Minibinder design against McrC

The target is McrC, the 5-methylcytosine restriction system specificity protein from Streptomyces.

Target sequence: MDGFLFDMNGLFEDFVTVALREALKEHGLTARLQDPHHLDTANLVRIRPDLVVRTRDGRVPLAVVDAKYKVVKADGLLNADLYQALAYATVLGLREAHLVYAAGRRPSRLHEVRGTAAGPDGRGVRLYQHSLDLSRAPEQLLSSLREIAGRLAGTTAHPAAPHSGVRPARFTARSPTSCMPVPEAH

Starting binder: EFIFFNFSKNIEEIEKFKEFVRALMKILMRLLAKDPDSSEEQRKRIEKMENEIMKQLDELEKKLQ

This is the structural model for those sequences.
């Protein structure tokens, strides 16, 4: 067997979601981790978003976040992640979803979903991509997650205002050497 | 989908990866310790994941020797 499959995905998800929850508190927001829901009205198909951003009192969901510890091959894997994020936003009645990739090939991106325009601003559902550079030491990863939390706080605070508090993630060049292997697509 | 790691080069890369996991775990446990919303169950699950990763890395090192 080539590779090491188990537990790194789970450990990455725990690190990202715990770090984001902690950082979001500094912005007056709460988060629910591994938040179970059902896709369908008969409760037959389970879903569990990695993190749901909520208001300080915990009453109102504002955004969903999913962490992806994978190398994005071609368009297939990235597309499936976007479909999943859209499904999560739809089930929870949200106008935005966020993906955090462990080894993204692209800088942070925003996709506005066709055919989903609604509400007073007329905007569709927004899917944001954020990248973490796993070639960096864990303390630097923690700092990157604090920056992502700040962007989450900005987008959820001003959902009707385009571009309010939202900035593209900085482009992270791929490191040719690192103390951590980059996940490989298969 | 699952994630593949390739350690085909040498034991030194495995040891560097172990150090990264330990440092990541140190930060994660520090965050959980100061978070009143964290649970003992969550901490134990995460510690179990680290132990399994280290066990598999130790087994891989034996294969390369």
């Amino acid at each position: 067997m080539d590779g090491f499959l188990f537990d790194m995905n789970g450990l990455f998800e725990d690190f990202v979601t715990v770090a984001l929850r902690e950082a979001l508190k500094e912005h007056g927001l709460t988060a629910r981790l591994q938040d179970p829901h059902h896709l369908d009205t008969a409760n037959l198909v389970r879903i569990r978003p990695d993190l749901v951003v909520r208001t300080r009192d915990g009453r109102v969901p504002l955004a969903v976040v999913d962490a992806k510890y994978k190398v994005v091959k071609a368009d297939g894997l990235l597309n499936a992640d976007l479909y999943q994020a859209l499904a999560y936003a739809t089930v929870l009645g949200l106008r935005e979803a966020h993906l955090v990739y462990a080894a993204g090939r692209r800088p942070s991106r925003l996709h506005e979903v066709r055919g989903t325009a609604a509400g007073p601003d007329g905007r569709g559902v927004r899917l944001y991509q954020h990248s973490l550079d796993l070639s960096r030491a864990p303390e630097q990863l923690l700092s990157s997650l604090r920056e992502i939390a700040g962007r989450l706080a900005g987008t959820t605070a001003h959902p009707a205002a385009p571009h309010s508090g939202v900035r593209p993630a900085r482009f992270t060049a791929r490191s040719p050497t690192s103390c951590m292997p980059v996940p490989e697509a298969h | 989908e699952f994630i593949f790691f390739n350690f085909s080069k040498n034991i030194e890369e495995i040891e560097k990866f172990k150090e990264f996991v330990r440092a990541l775990m140190k930060i994660l446990m520090r965050l959980l310790a100061k978070d009143p919303d964290s649970s003992e169950e969550q901490r134990k699950r995460i510690e179990k994941m680290e132990n399994e990763i280290m066990k598999q890395l130790d087994e891989l090192e034996k294969k390369l020797q």

All structures and effects described here are computed predictions, not measurements.

Round 1 mutates the binder with K16->N, R45->N, I53->W and Q56->L. Honestly, this mutant looks like a large step backward in the prediction, and the starting design remains the reference. In the binder's second helix, N45 gives up the salt bridge to target D14. W53 keeps its contacts with target D7, M8 and L11 and adds F6, while L56 still lies against target F4. The lost charge pair is a plausible cause, though the bulky tryptophan may contribute.

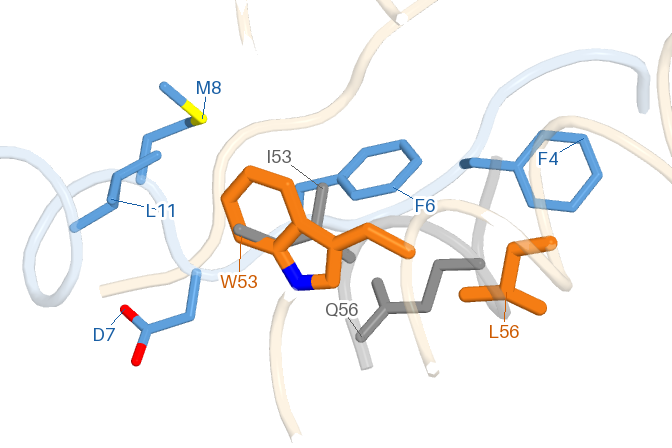
I53->W and Q56->L beside target F4, F6, D7, M8 and L11, with old side chains gray, new ones orange and target residues blue. Here and below, any dashes link polar atoms that lie close in one sampled model; only those that persist from model to model count as bonds in the text.

What is modeled in round 2 is E1->R with L31->M, and it appears to leave binding unaffected, so neither is kept. M31, in the first helix, holds on to target V18 and A19 and trades E22 for F15, exchanging one hydrophobic fit for another. R1 loses only a marginal contact with target K70.

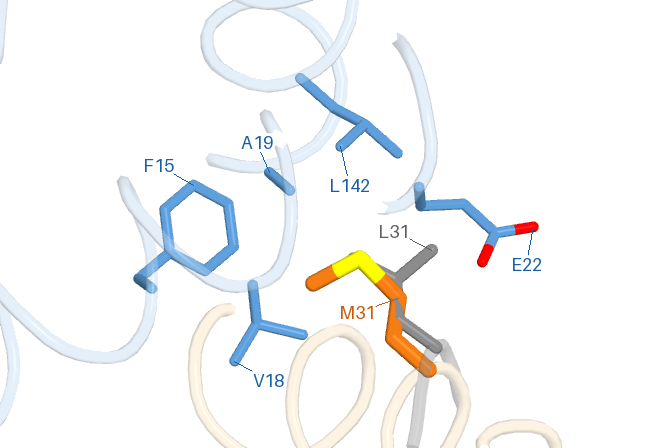
L31->M with target F15, V18, A19, E22 and L142.

In round 3, F2->W, F7->M, F20->L and K34->R yield a binder predicted to grip the target about as firmly as the reference, which stays. L20, in the first helix, moves from target P138 and L141 to L134, so a smaller hydrophobic residue seems adequate. R34 lets go of target E22, and positions 2 and 7 have little contact to lose.

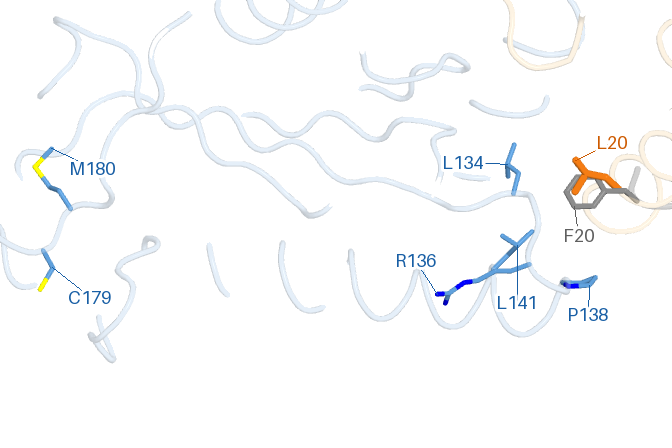
F20->L near target L134, P138 and L141.

Assuming the binder acquires F2->H, F4->W, L24->S and I53->E in round 4, the complex is expected to be about as stable as before, and the reference is unchanged. In the binder's N-terminal loop, H2 gains target L5, F6 and D7, and W4 spreads from target L5 onto G3 and F4. Meanwhile S24 retains target F15 but loses L11 and P138, and E53 trades M8 and L11 for F6 and a hydrogen bond to the D7 backbone. Gains in the loop may offset losses in the helices.

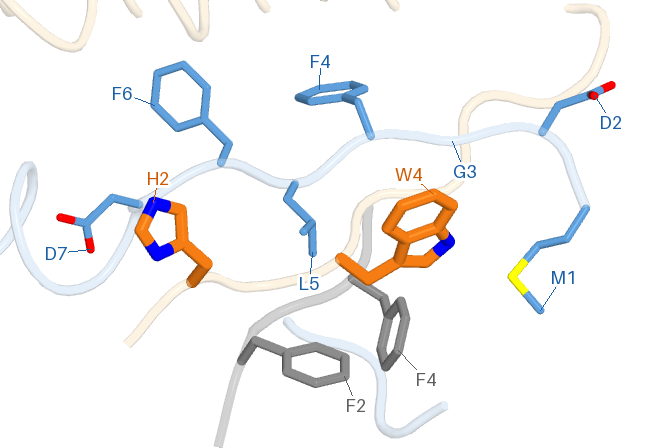
F4->W and F2->H along target M1 to D7, with the old binder laid onto the new pose.

Round 5 tries F20->W, L28->P, K34->R and S38->V. Frankly, the predicted result is a step backward, and the set is dropped. W20 loses its hold on target P138 and L141, and P28 keeps target F15 and V18 but loses D14. Proline also lacks the backbone NH that a helix needs, so either mutation could be responsible. V38 still only grazes target R21, and R34 was tolerated in round 3.

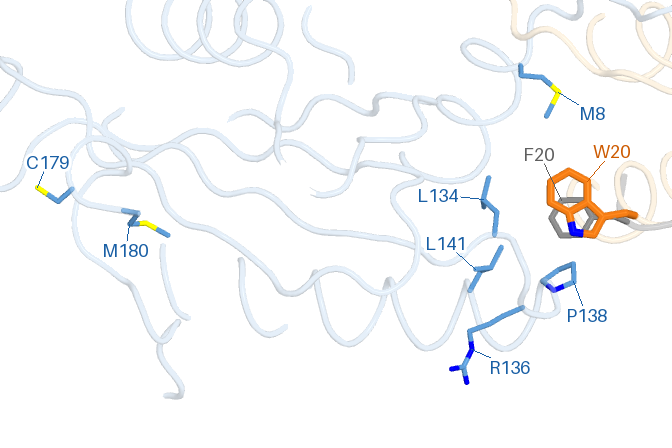
F20->W near target M8, L134, R136, P138 and L141.

Round 6 models I53->V and L57->V, which appear to leave binding where it was and are not retained. The shorter V53 keeps target M8 while losing D7 and L11, and V57 hardly reaches target F4. This part of the second helix seems to tolerate some trimming.

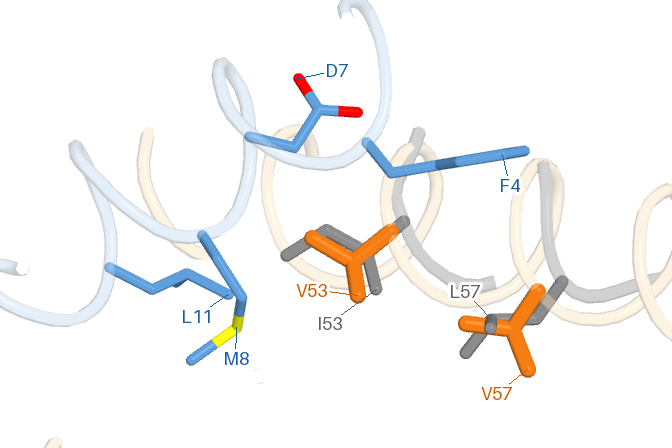
I53->V and L57->V facing target F4, D7, M8 and L11.

In round 7, F17->M, L28->F, R30->I and L31->V give a binder predicted to hold the target far less firmly, so the reference stands. All four lie in the first helix. M17 keeps target F4 but loses M8, and I30 cannot form the salt bridge to target E139. F28 adds target L11, while V31 trades target A19 for L142. The lost aromatic contact and charge pair are both suspects, as is the fit of the larger F28.

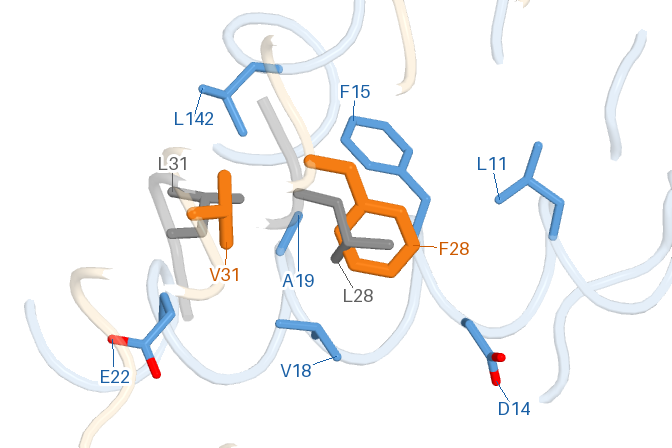
L28->F and L31->V against target L11, D14, F15, V18, A19, E22 and L142.

With E1->R and D35->G in round 8, the modeled complex is about as stable as before, and neither is adopted. D35, in the loop between the helices, forms salt bridges with target R21 and K25 but also sits near the negative E22. Glycine removes attraction and repulsion together, which may explain the even result.

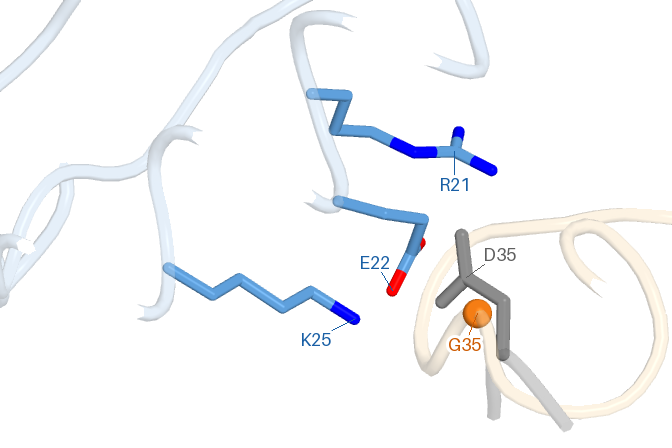
D35->G beside target R21, E22 and K25.

Round 9 tests A23->W and D35->N. In truth, the prediction looks like a wash, and the reference is kept. Neutral N35 only brushes target R21, E22 and K25, again suggesting that the charge is dispensable. W23 rests on target P138 as alanine did, but binder F20 and L24 lose that proline, so the added bulk seems only to redistribute contact.

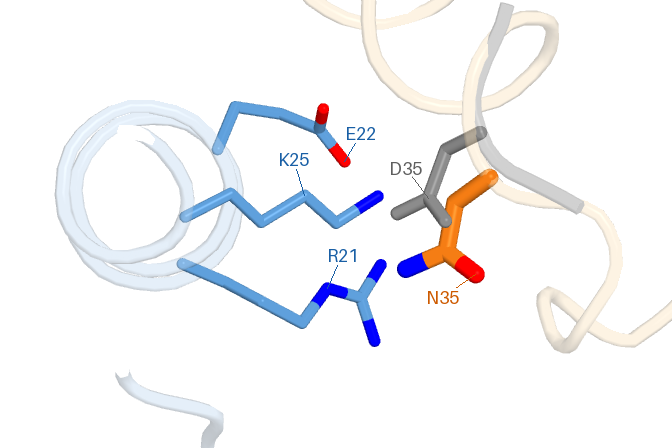
D35->N beside target R21, E22 and K25.

The model for round 10 carries R45->W and I46->F, which appear to impair binding and are discarded. W45 replaces the salt bridge to target D14 with a glancing contact. F46 still touches D14, but binder L28 loses it and binder M49 loses target G10. Together with round 1, this suggests that the aspartate is best met by a positive charge.

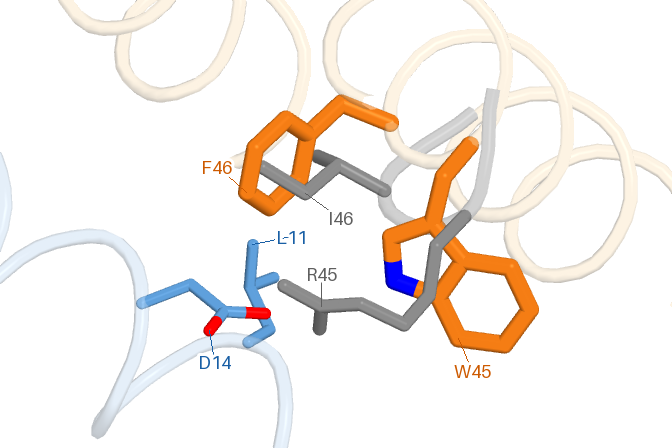
I46->F and R45->W near target L11 and D14.

Round 11 combines E1->Q, I3->S, F17->W and I53->E, yielding a weaker predicted grip than the reference, which stays. S3 swaps hydrophobic contact with target Y69 for a hydrogen bond to its backbone. W17 only skims target F6 and M8, where phenylalanine sat against target F4 and M8. E53 touches target F6, and Q1 makes no lasting contact. Because E53 was tolerated in round 4, positions 3 and 17 are the likelier causes.

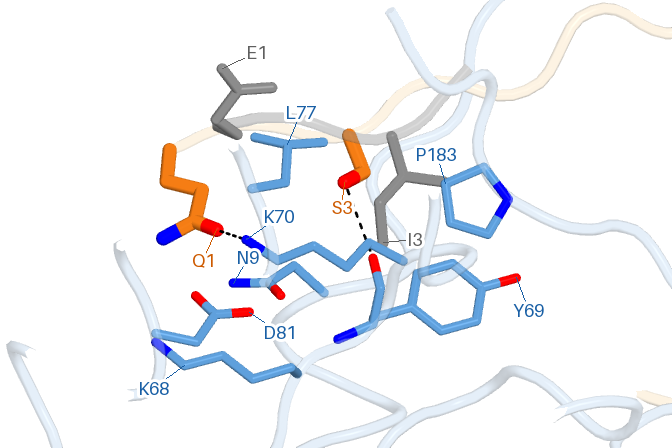
I3->S and E1->Q near target K68, Y69 and K70.

Given F4->Y and L24->I in round 12, the complex should be about as stable as before according to the model, so the reference holds. I24 meets the same target residues as leucine, namely L11, F15 and P138. Y4 loosens its contact with target L5 at no evident cost.

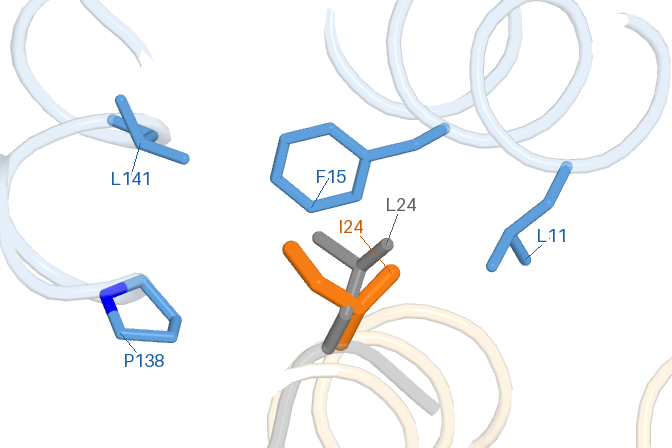
L24->I among target L11, F15, P138 and L141.

Round 13 pairs L31->M with D37->E. Honestly, this mutant looks like an improvement in the prediction, and it becomes the reference. M31 leaves target E22 and fills a hydrophobic patch of F15, V18, A19 and L142. In the connecting loop, D37 only grazed target K25, whereas the longer E37 forms a salt bridge with target R21. M31 brought no gain in round 2, which points to E37 or the combination, though neither is tested alone.

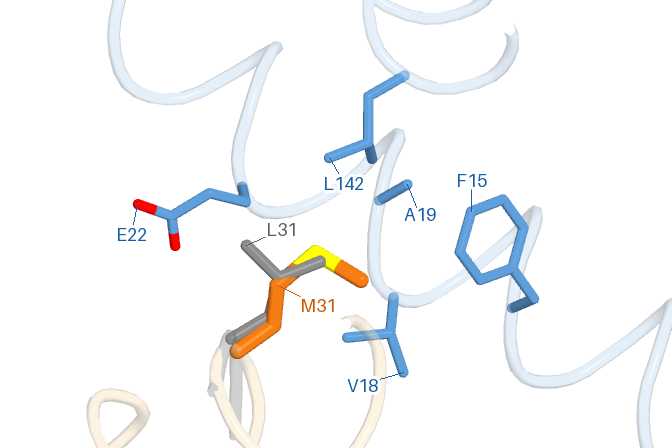
L31->M against target F15, V18, A19, E22 and L142.

What is modeled in round 14 is I3->V with I46->M, and it appears to impair binding severely, leaving the round 13 reference in place. The binder shifts on the target, and V3 touches target P183 instead of Y69 and V71. M46 still contacts target D14, while binder I53 loses target L11. Isoleucine 3 may anchor the loop, although the contacts do not fully explain so large an effect from such mild mutations.

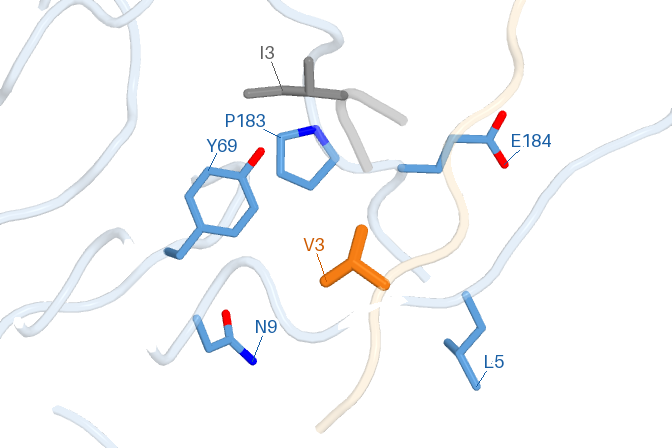
I3->V near target L5, N9, Y69 and P183, with the old binder laid onto the new pose.

In round 15, F2->H, A23->G, D35->S and Q56->F yield a binder predicted to grip more firmly, and it takes over as the reference. Where F2 only brushed target Y69, H2 hydrogen-bonds to its backbone and touches L5, and binder E1 gains a backbone hydrogen bond with target V71. S35 replaces a salt bridge to target R21 with hydrogen bonds to R21 and E22, while binder E37 switches to target K25, near the like-charged E22. F56 gives up a hydrogen bond to the backbone of target F4 but lies against both F4 and M1. G23 loosens contact with target P138. The gain cannot be assigned to any one mutation.

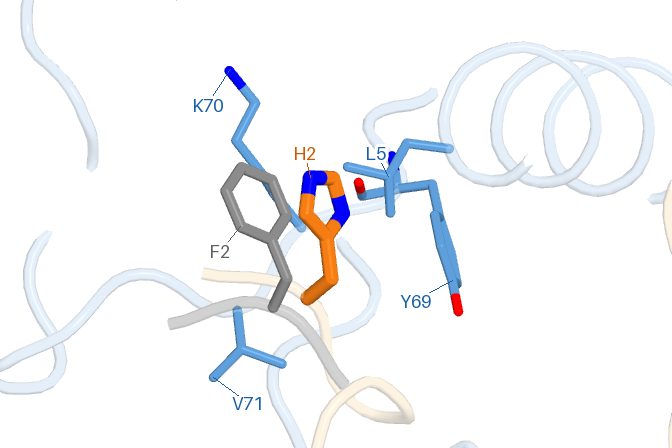
F2->H beside target L5, Y69, K70 and V71.

Assuming the binder acquires F7->L, F17->N, V21->G and P36->E in round 16, the predicted complex is much less stable, and they are rejected. L7 still touches target F4, but polar N17 loses both F4 and M8. G21 and E36 lose faint contacts, the binder shifts, and the backbone bond from binder E1 to target V71 disappears. Loss of F17 is a likely cause, and glycine may also weaken the first helix.

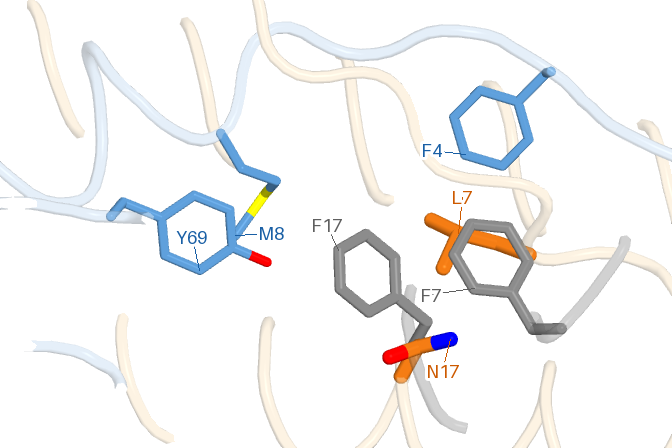
F7->L and F17->N near target F4, M8 and Y69.

The best design is that of round 15, which carries F2->H, A23->G, L31->M, D35->S, D37->E and Q56->F and has a confidently predicted interface.

Final binder: EHIFFNFSKNIEEIEKFKEFVRGLMKILMRMLAKSPESSEEQRKRIEKMENEIMKFLDELEKKLQ

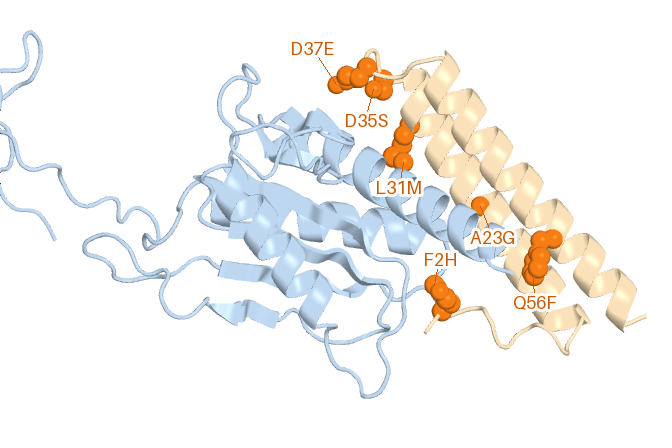
The final complex, with the target pale blue, the binder pale orange and the mutated side chains as orange spheres.

The predictions favor a hydrophobic core flanked by charge pairs, though all the evidence comes from combined mutations. They favor phenylalanine at binder position 17 against target F4 and M8, and isoleucine at 3 against target Y69 and V71. Leucine at 28 and methionine or leucine at 31 suit the surface around target F15 and V18, while I27 and F20 cover the region around target P138. Binder R45, with I46 beside it, pairs with target D14, and binder R30 with target E139.

At the edges, the favored binder has histidine at 2 for the target Y69 backbone, serine at 35 and glutamate at 37 for target R21, E22 and K25, and phenylalanine at 56 for target M1 and F4. Binder positions 4, 23, 24, 53 and 57 tolerate some variation. The predictions argue against replacing F17, shortening I3, removing either arginine, enlarging position 46 or putting proline in the first helix, and they offer no support for tryptophan at 20 or 53.